A nanobody against a tRNA-guanine transglycosylase-like domain

The nanobody covers a patch of short helices and connecting loops on a tRNA-guanine(15) transglycosylase-like domain-containing protein from Pseudomonadota. This surface mixes positively charged side chains with aromatic rings. All structures and effects described here are computed predictions, judged at the binding interface, and none is measured.

Target sequence: MDMFDCVMPTRNARNGHLFTSEGTVKIRNAKHRFDTRPLDEECDCHTCKSFSRGYLHHLDRCNEMLGSMLNTIHNLRYYQRVMADLRAAIEAGTLTTFVEGFYARRGLPVPPLSQP

Starting nanobody: QVQLVESGGGPVEAGGSLRLSCAASGRTSRILYMAWFRQAPGKEREFLSVLDLEDDEISIADSVKGRFTMSRDPAKITVYLQMNGLKPEDTAVYYCAADTGRFEYGPRGYGPILDWGQGTQVTVSS

A model of the two together, with the target as the first chain:
């Protein structure tokens, strides 16, 4: 991953696009209005530990600065976790399995991978 | 100041279909979302679907996706819940709710403050 990925988490957070283990969440979408779950149950950031999707949706619809701040906290932690997991998979020689699982869990097609 | 009247409930055999209606009256210009919930005996109230009245975006809960759909009458504030493939576990009181943008903050709760209808009973027999 390159330096552009570091910029994208903060820009996406300010726009209400939040990355999770189960895929991207557009927090402004009405389906979140009554959702009491955290953004990502596997995340240990302040946002996921303390606030529901419904609360974050409400902050976004009201254009509250706190909403942008909480989104940013989450997206940066998510990025840190993904990079750590990627490094661990490379070190363990399990990169192919990791990539397949990562994309499948997010409902995305696995990109073609080069064979060693 | 929003009144909601649900209708269309009743007994139905497993596999059957029902269409619930909810007519809103009163200060309907303040309504931002209309939603359907249900409450089975001994269970907490469960979210089913929501309509954002600004852009007509509809979302359905995963538990009933593919069987339940939501729609609205374009001429008035009336929403519908079409329920297909009904199962005995769908037996519940079905509630319509209106969200006028009020949100509760604080130590006693977080969440939208909703106006509720009286509910309509749906009973699915095998």
């Amino acid at each position: 991953m390159d330096m552009f990925d570091c910029v994208m988490p903060t820009r996406n957070a300010r726009n209400g696009h939040l990355f999770t283990s189960e895929g991207t969440v557009k927090i402004r979408n009405a389906k979140h209005r009554f959702d009491t779950r955290p953004l990502d149950e596997e995340c240990d950031c302040h946002t996921c530990k303390s606030f529901s999707r419904g609360y974050l949706h409400h902050l976004d619809r009201c254009n509250e600065m706190l909403g942008s701040m909480l989104n940013t906290i989450h997206n940066l932690r998510y990025y840190q976790r993904v990079m750590a997991d990627l490094r661990a998979a490379i070190e363990a020689g399990t990169l192919t399995t990791f990539v397949e699982g990562f994309y499948a869990r997010r409902g995305l097609p696995v990109p073609p991978l080069s064979q060693p | 100041q929003v009144q909601l009247v649900e209708s269309g409930g009743g007994p139905v055999e497993a596999g059957g279909s029902l269409r619930l209606s909810c007519a809103a009256s009163g200060r309907t210009s303040r309504i931002l979302y209309m939603a359907w919930f249900r409450q089975a005996p001994g269970k907490e109230r469960e979210f089913l679907s929501v309509l954002d009245l600004e852009d007509d975006e509809i979302s359905i809960a995963d538990s009933v996706k593919g069987r339940f759909t939501m729609s609205r009458d374009p001429a008035k504030i009336t929403v519908y819940l079409q329920m297909n493939g009904l199962k005995p576990e769908d037996t519940a009181v079905y509630y319509c709710a209106a969200d006028t943008g009020r949100f509760e903050y604080g130590p006693r709760g977080y969440g939208p403050i909703l106006d509720w209808g009286q509910g309509t009973q749906v009973t699915v027999s095998s």

Residues are numbered sequentially along each chain, without an antibody numbering scheme. At the start, the target's loop residue Phe34 is surrounded by the binder's Ala35, Phe37, Phe47, Val50, Asp99, Pro112 and Leu114. The target's helical Arg33 forms a salt bridge with binder Asp99, and its Arg61 pairs with binder Asp52 and Glu54. Binder Phe103 and Tyr110 rest on the target's Tyr55. Each mutant is made from, and compared with, the best design so far, called the template.

R102K+E104Y, both in CDR3, improves predicted binding. Neither original residue has a steady contact with the target. Afterwards Lys102 only grazes the target's Arg33, and Tyr104 still makes no lasting contact. Removing a negative charge may alter how the loop sits, but the contacts do not explain the gain. This mutant becomes the template.

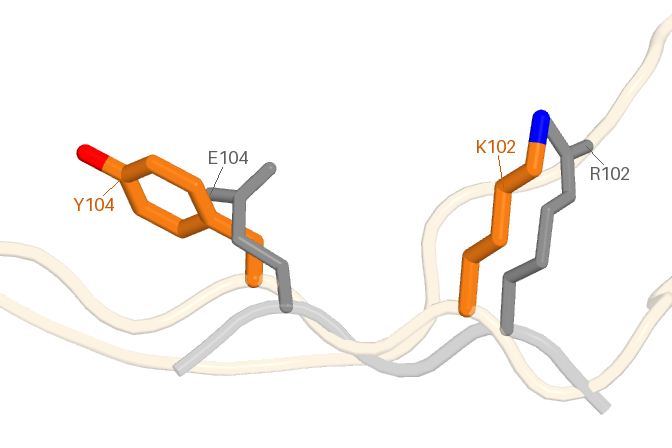
R102K+E104Y, with no target residue near enough to draw; in the close-ups, old side chains are gray, new ones orange and target residues blue. Only one of the repeated predictions is pictured each time, with dashes for its possible hydrogen bonds; some don't hold up in repeat predictions, and the text doesn't count them.

With F103Y+G106S, again in CDR3, computed binding goes up. Tyr103 lies against the target's Tyr55 and His58 as phenylalanine did, so the aromatic packing survives the added hydroxyl. Position 106 stays clear of the target, while binder Glu57 picks up a hydrogen bond to target Asn29. Neither mutation can be credited alone, and both are carried forward.

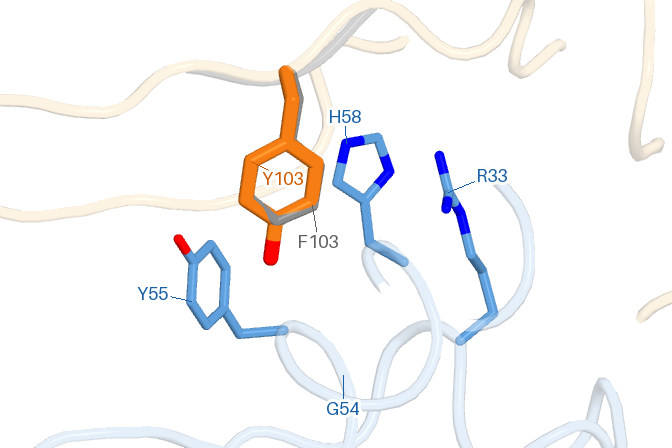
F103Y beside target Arg33, Gly54, Tyr55 and His58.

Y103D+Y110E has a negative predicted effect. In the template, these CDR3 tyrosines both pack on the target's Tyr55. Tyr103 also meets target His58, while Tyr110 touches target Phe51 and hydrogen bonds to the backbone of Ser50 and Ser52. Neither acidic replacement holds a contact. Binder Pro107 takes up contacts with target Phe51 and Ser52, apparently a poor substitute for the rings. The template stays.

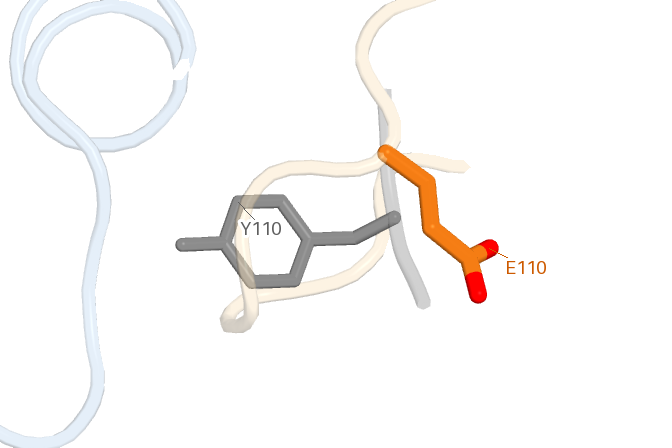
Y110E, with the old binder laid onto the new pose and no target residue near enough to draw.

For G101Q+Y103E in CDR3, predicted affinity is much lower. Gln101 hydrogen bonds to the target's His58, which glycine only brushed. Glu103 forms a salt bridge with target Arg33 and still touches His58, but leaves Tyr55. Binder Tyr110 also loses its hydrogen bonds to the target backbone. New polar contacts seem unable to make up for these losses, and the mutant is dropped.

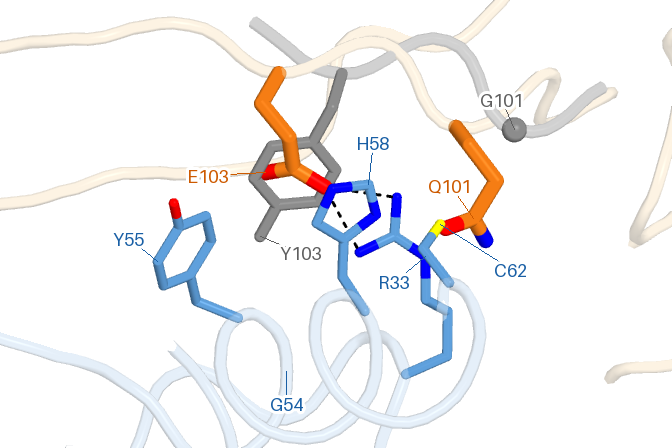
Y103E and G101Q among target Arg33, Gly54, Tyr55, His58 and Cys62.

E57T+G101Y greatly reduces predicted binding. In CDR3, Tyr101 packs against the target's Arg33, His58, Arg61 and Cys62, filling space that glycine left open. In CDR2, however, Thr57 lacks the glutamate's hydrogen bond to target Asn29. Binder Ser59 loses its bond to Asn29 too, and binder Glu54 stops packing on Arg61. The large ring may push the neighbouring loop out of place, though the shorter threonine could also be responsible. Neither mutation is kept.

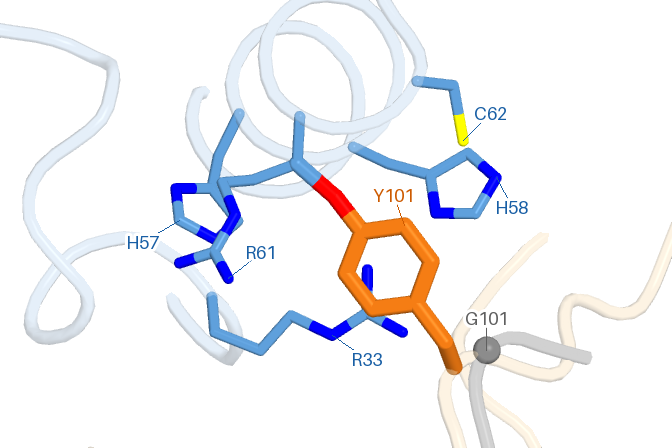
G101Y with target Arg33, His57, His58, Arg61 and Cys62.

With L32E+I113T, predicted affinity is higher. Leu32 in CDR1 scarcely reaches the target's Arg61, whereas Glu32 forms a salt bridge with it, joining the acidic residues of CDR2. Position 113 in CDR3 has no steady contact before or after. Binder Tyr103 also gains packing on target Arg33 and a hydrogen bond to the backbone of Tyr55. The added charge pair is a plausible cause, although it is not tested alone. This is the new template.

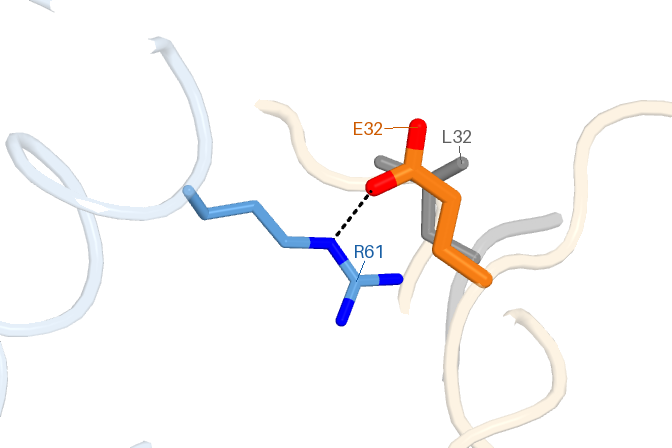
L32E next to target Arg61.

D52E+P112Y sends computed binding sharply down. In CDR2, the longer Glu52 keeps the salt bridge to the target's Arg61 and reaches Arg28, but gives up aspartate's packing on Ala30. In CDR3, Tyr112 touches target Phe34 as proline did. Binder Tyr33 loses contact with Ala30, and binder Glu54 its packing on Arg61. Despite new hydrogen bonds elsewhere, the larger side chains probably spoil a close fit, and the template is unchanged.

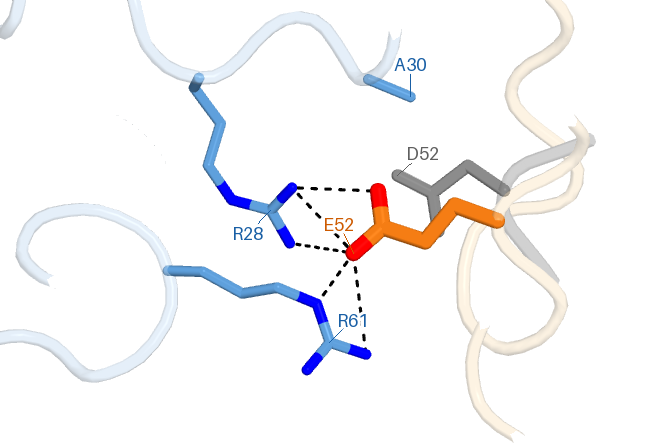
D52E with target Arg28, Ala30 and Arg61.

The predicted effect of V50L+L114Y is strongly negative. Val50 in CDR2 and Leu114 in CDR3 both pack on the target's Phe34 in the template, and Val50 also touches Ala30. The mutant yields no reliable bound structure, so its contacts cannot be read. Both replacements are larger and may crowd the space that Phe34 occupies. They are discarded.

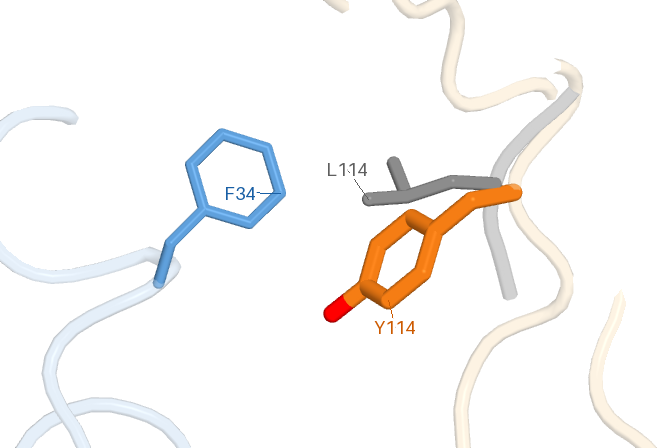
L114Y near target Phe34, with the mutant laid onto the template's pose.

E54V+D99N leaves predicted affinity far lower. Glu54 in CDR2 normally pairs with the target's Arg28 and Arg61, while Asp99 in CDR3 pairs with Arg33 and packs on Phe34. With both charges removed, the binder cannot be placed with confidence. Asparagine is close to aspartate in shape but cannot form a salt bridge, and neither can valine, so lost charge pairing is the likely cause. The template stands.

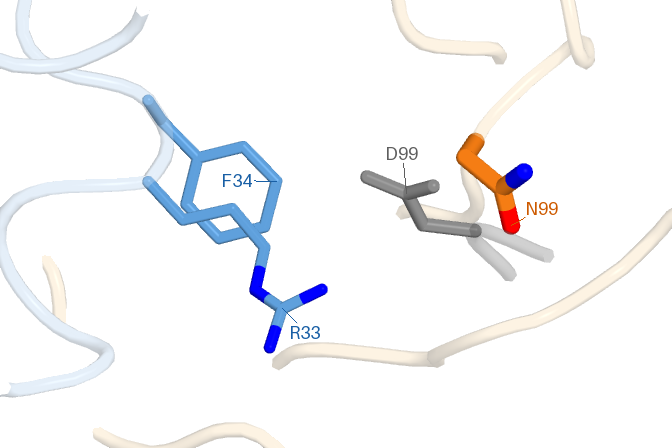
D99N with target Arg33 and Phe34.

Predicted binding is reduced by Y33L+L114I. Tyr33 in CDR1 packs on the target's Ala30, Arg33 and Arg61, and hydrogen bonds to His57 and Arg61. Leucine keeps the packing on Ala30 and Arg33 but offers no side-chain hydrogen bonds, and some CDR2 packing is lost too. Ile114 still touches target Phe34, which points to position 33 as the likelier source of the decline. The mutant is set aside.

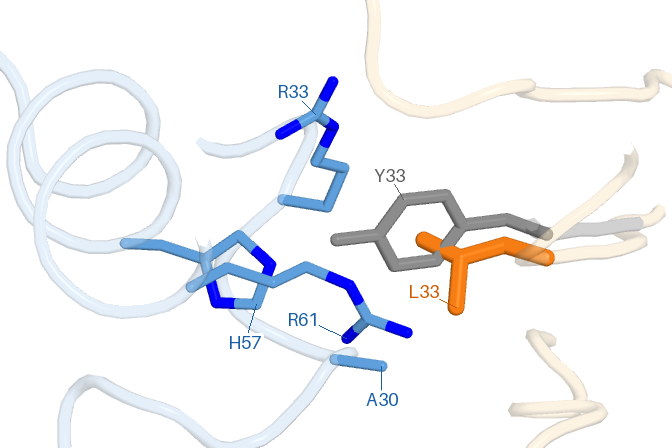
Y33L with target Ala30, Arg33, His57 and Arg61.

Under D99L+Y103Q, computed binding falls steeply. No dependable pose emerges. In the template, both CDR3 residues hold the target's Arg33, Asp99 by charge and Tyr103 by packing, and Tyr103 also covers Tyr55 and His58. Leucine removes the charge and glutamine the ring, which plausibly leaves this region with too little support. Neither is adopted.

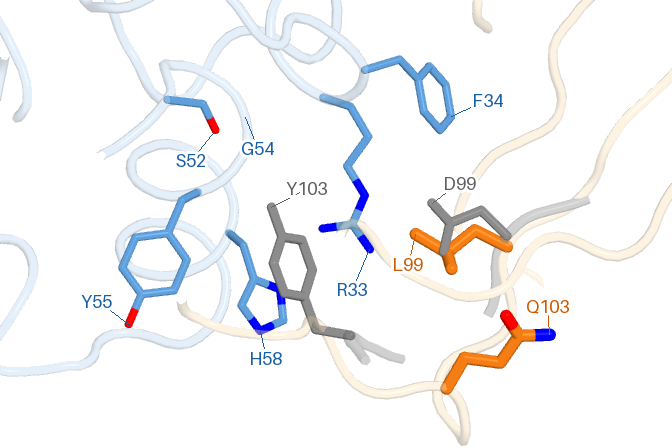
Y103Q and D99L, laid onto the template's pose, with target Arg33, Phe34, Ser52, Gly54, Tyr55 and His58.

Y103H+L114P, both in CDR3, has a large negative predicted effect. His103 preserves packing on the target's Arg33, Tyr55 and His58, but trades the hydrogen bond to Tyr55's backbone for one to Arg33. Pro114 still meets target Phe34, though the surroundings rearrange: framework Phe47 leaves Phe34 for Lys31, while binder Tyr33 and Ala97 come into contact with Phe34. Proline's constrained backbone may distort this pocket. The template is retained.

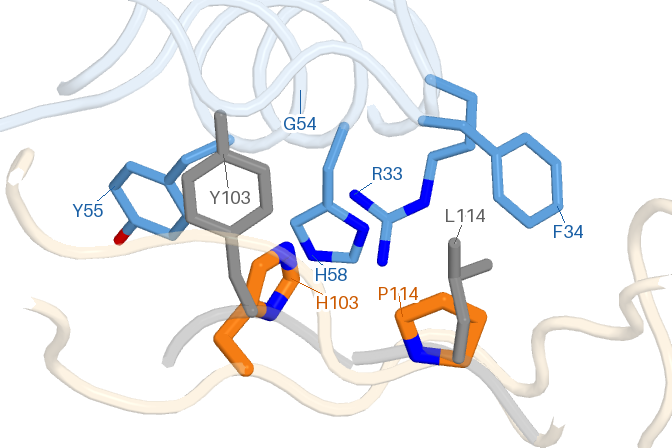
Y103H and L114P with target Arg33, Phe34, Gly54, Tyr55 and His58, the old binder laid onto the new pose.

Y110T+P112E brings a large drop in predicted affinity. Thr110 touches the target's Thr36, abandoning the tyrosine's packing on Tyr55 and hydrogen bond to the Ser52 backbone. Glu112 loses proline's contact with target Phe34, a nonpolar ring ill suited to a charged partner. CDR3 appears to rearrange, with binder Pro107 and Arg108 finding new contacts while Tyr103 loses some of its own. The pair is not kept.

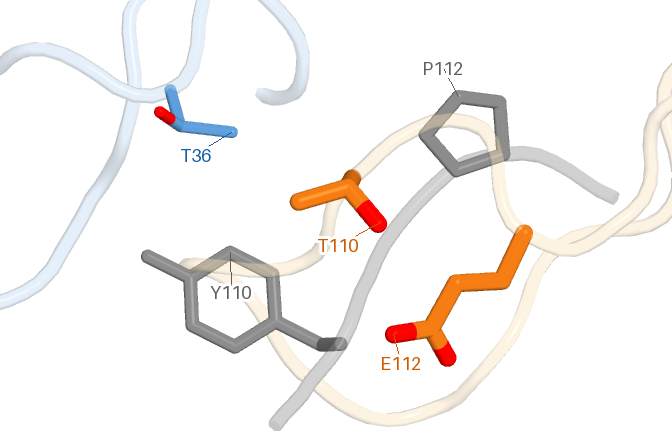
Y110T and P112E with target Thr36, the old binder laid onto the new pose.

With Y33M+Y103N, predicted binding is much reduced. Met33 in CDR1 spans the target's Ala30, Arg33, His57 and Arg61, but without tyrosine's hydrogen bonds. Asn103 in CDR3 holds no steady contact, and the whole pose shifts. Binder Tyr104 moves onto target Gly54 and Tyr55 as Tyr110 leaves Tyr55. A neighbouring ring seems unable to restore the original fit, so the template remains.

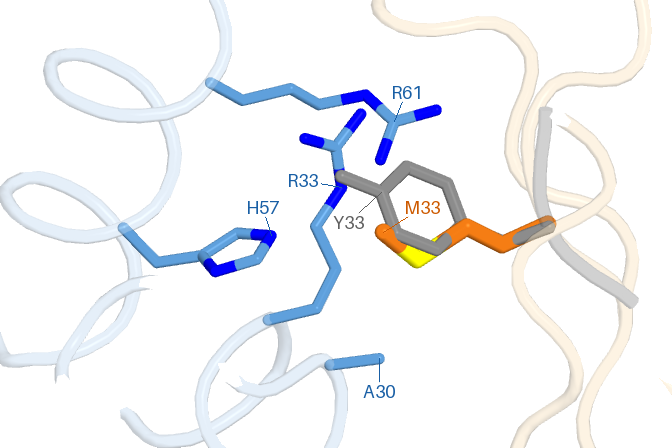
Y33M with target Ala30, Arg33, His57 and Arg61.

For D99S+L114W in CDR3, computed binding goes down heavily. The bound arrangement is too uncertain to interpret. Serine cannot supply the aspartate's salt bridge to the target's Arg33, and tryptophan is much bulkier than the leucine that lay against Phe34. Either could be enough to unsettle the interface, and both are left behind.

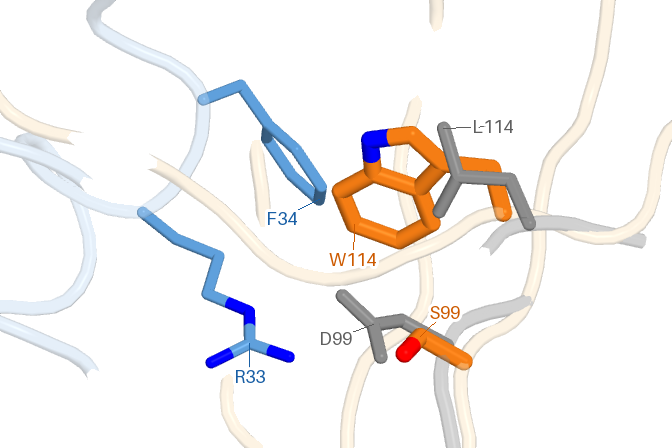
D99S and L114W near target Arg33 and Phe34, laid onto the template's pose.

The predicted effect of Y33N+D99E is very negative. Here too the binder finds no trustworthy placement. Asn33 in CDR1 is probably too short to bridge from the target's Ala30 to His57 and Arg61. Glu99 in CDR3 keeps the charge that paired with target Arg33, but its extra length may fit poorly beside Phe34. The pairing leaves it unclear whether glutamate alone would be tolerated. The template stays.

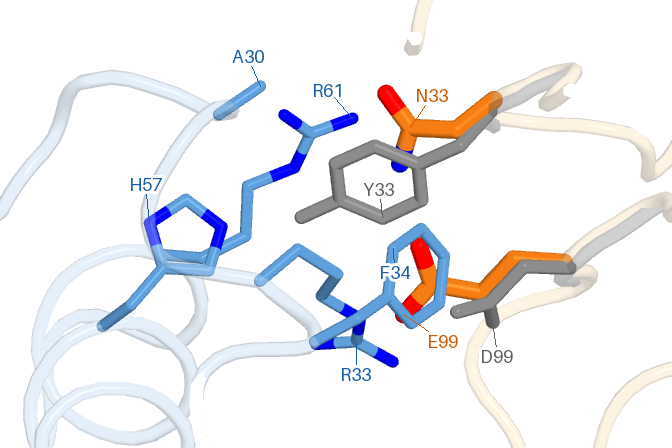
Y33N and D99E, laid onto the template's pose, with target Ala30, Arg33, Phe34, His57 and Arg61.

E32P+Y105F makes predicted affinity substantially lower. Pro32 in CDR1 only skims the target's Arg61, so that salt bridge disappears, and binder Tyr33 and Asp52 both lose contact with target Ala30. In CDR3, Phe105 packs on target Tyr55 just as tyrosine did. The lost charge and a constrained CDR1 backbone are therefore the more likely explanation. The mutant is dropped.

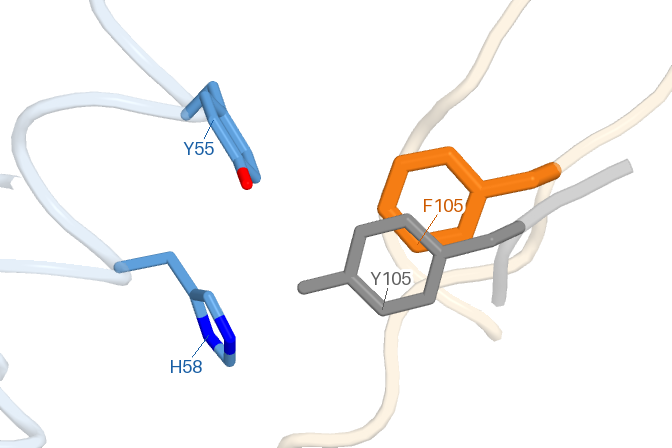
Y105F beside target Tyr55 and His58.

Y33P+Y110R strongly reduces predicted binding. No convincing complex is modelled. Proline in CDR1 cannot reproduce the tyrosine's hydrogen bonds to the target's His57 and Arg61. Arginine in CDR3 replaces a ring that packed on target Tyr55 and adds positive charge near an already basic surface. Neither mutation is carried forward.

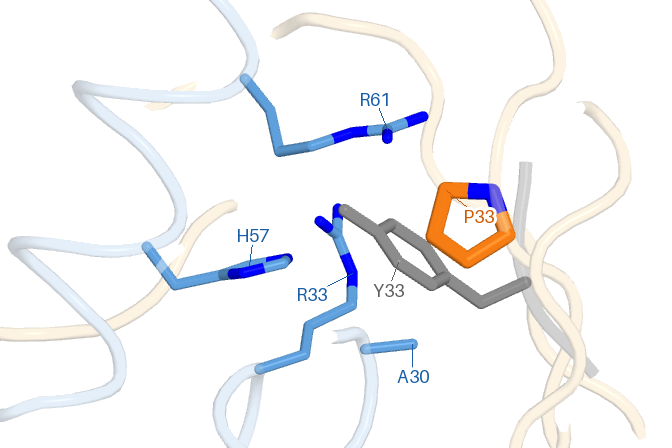
Y33P with target Ala30, Arg33, His57 and Arg61, laid onto the template's pose.

The best design overall carries L32E+R102K+F103Y+E104Y+G106S+I113T. Its predicted binding is far better than that of the starting nanobody, and its interface is modelled with moderate confidence.

Final nanobody: QVQLVESGGGPVEAGGSLRLSCAASGRTSRIEYMAWFRQAPGKEREFLSVLDLEDDEISIADSVKGRFTMSRDPAKITVYLQMNGLKPEDTAVYYCAADTGKYYYSPRGYGPTLDWGQGTQVTVSS

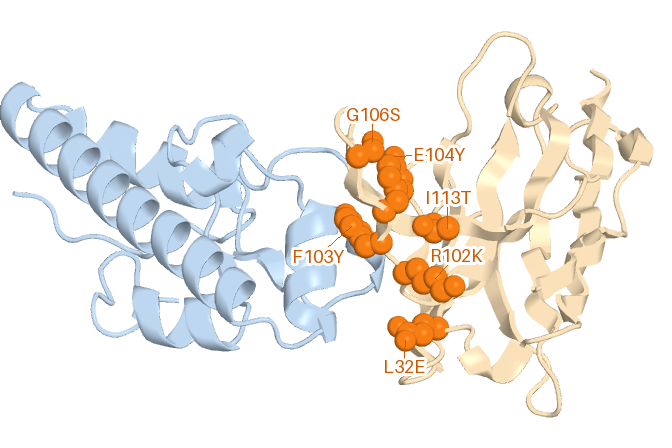
The whole final complex, with the target pale blue, the binder pale orange and side chains that differ from the start as orange spheres.

Since the mutations come in pairs, the preference at any single position is an inference. The predictions favor a snug, largely nonpolar pocket for the target's Phe34, built from binder Ala35, Phe37, Phe47, Val50, Pro112 and Leu114. They favor acidic partners for the target's arginines: Asp99 for Arg33, and Glu32, Asp52 and Glu54 around Arg61, with Glu54 also reaching Arg28. They also favor tyrosines that combine packing with hydrogen bonding, at binder position 33 toward target His57 and Arg61, and at 103 and 110 around target Tyr55, supported by a ring at 105.

The predictions argue against enlarging the residues that line the Phe34 pocket, replacing Asp99 or the glycine at 101, introducing proline at 32, 33 or 114, and exchanging the interface tyrosines for smaller or charged side chains. On this surface, they favor added contacts that leave the existing packing and charge pairs in place.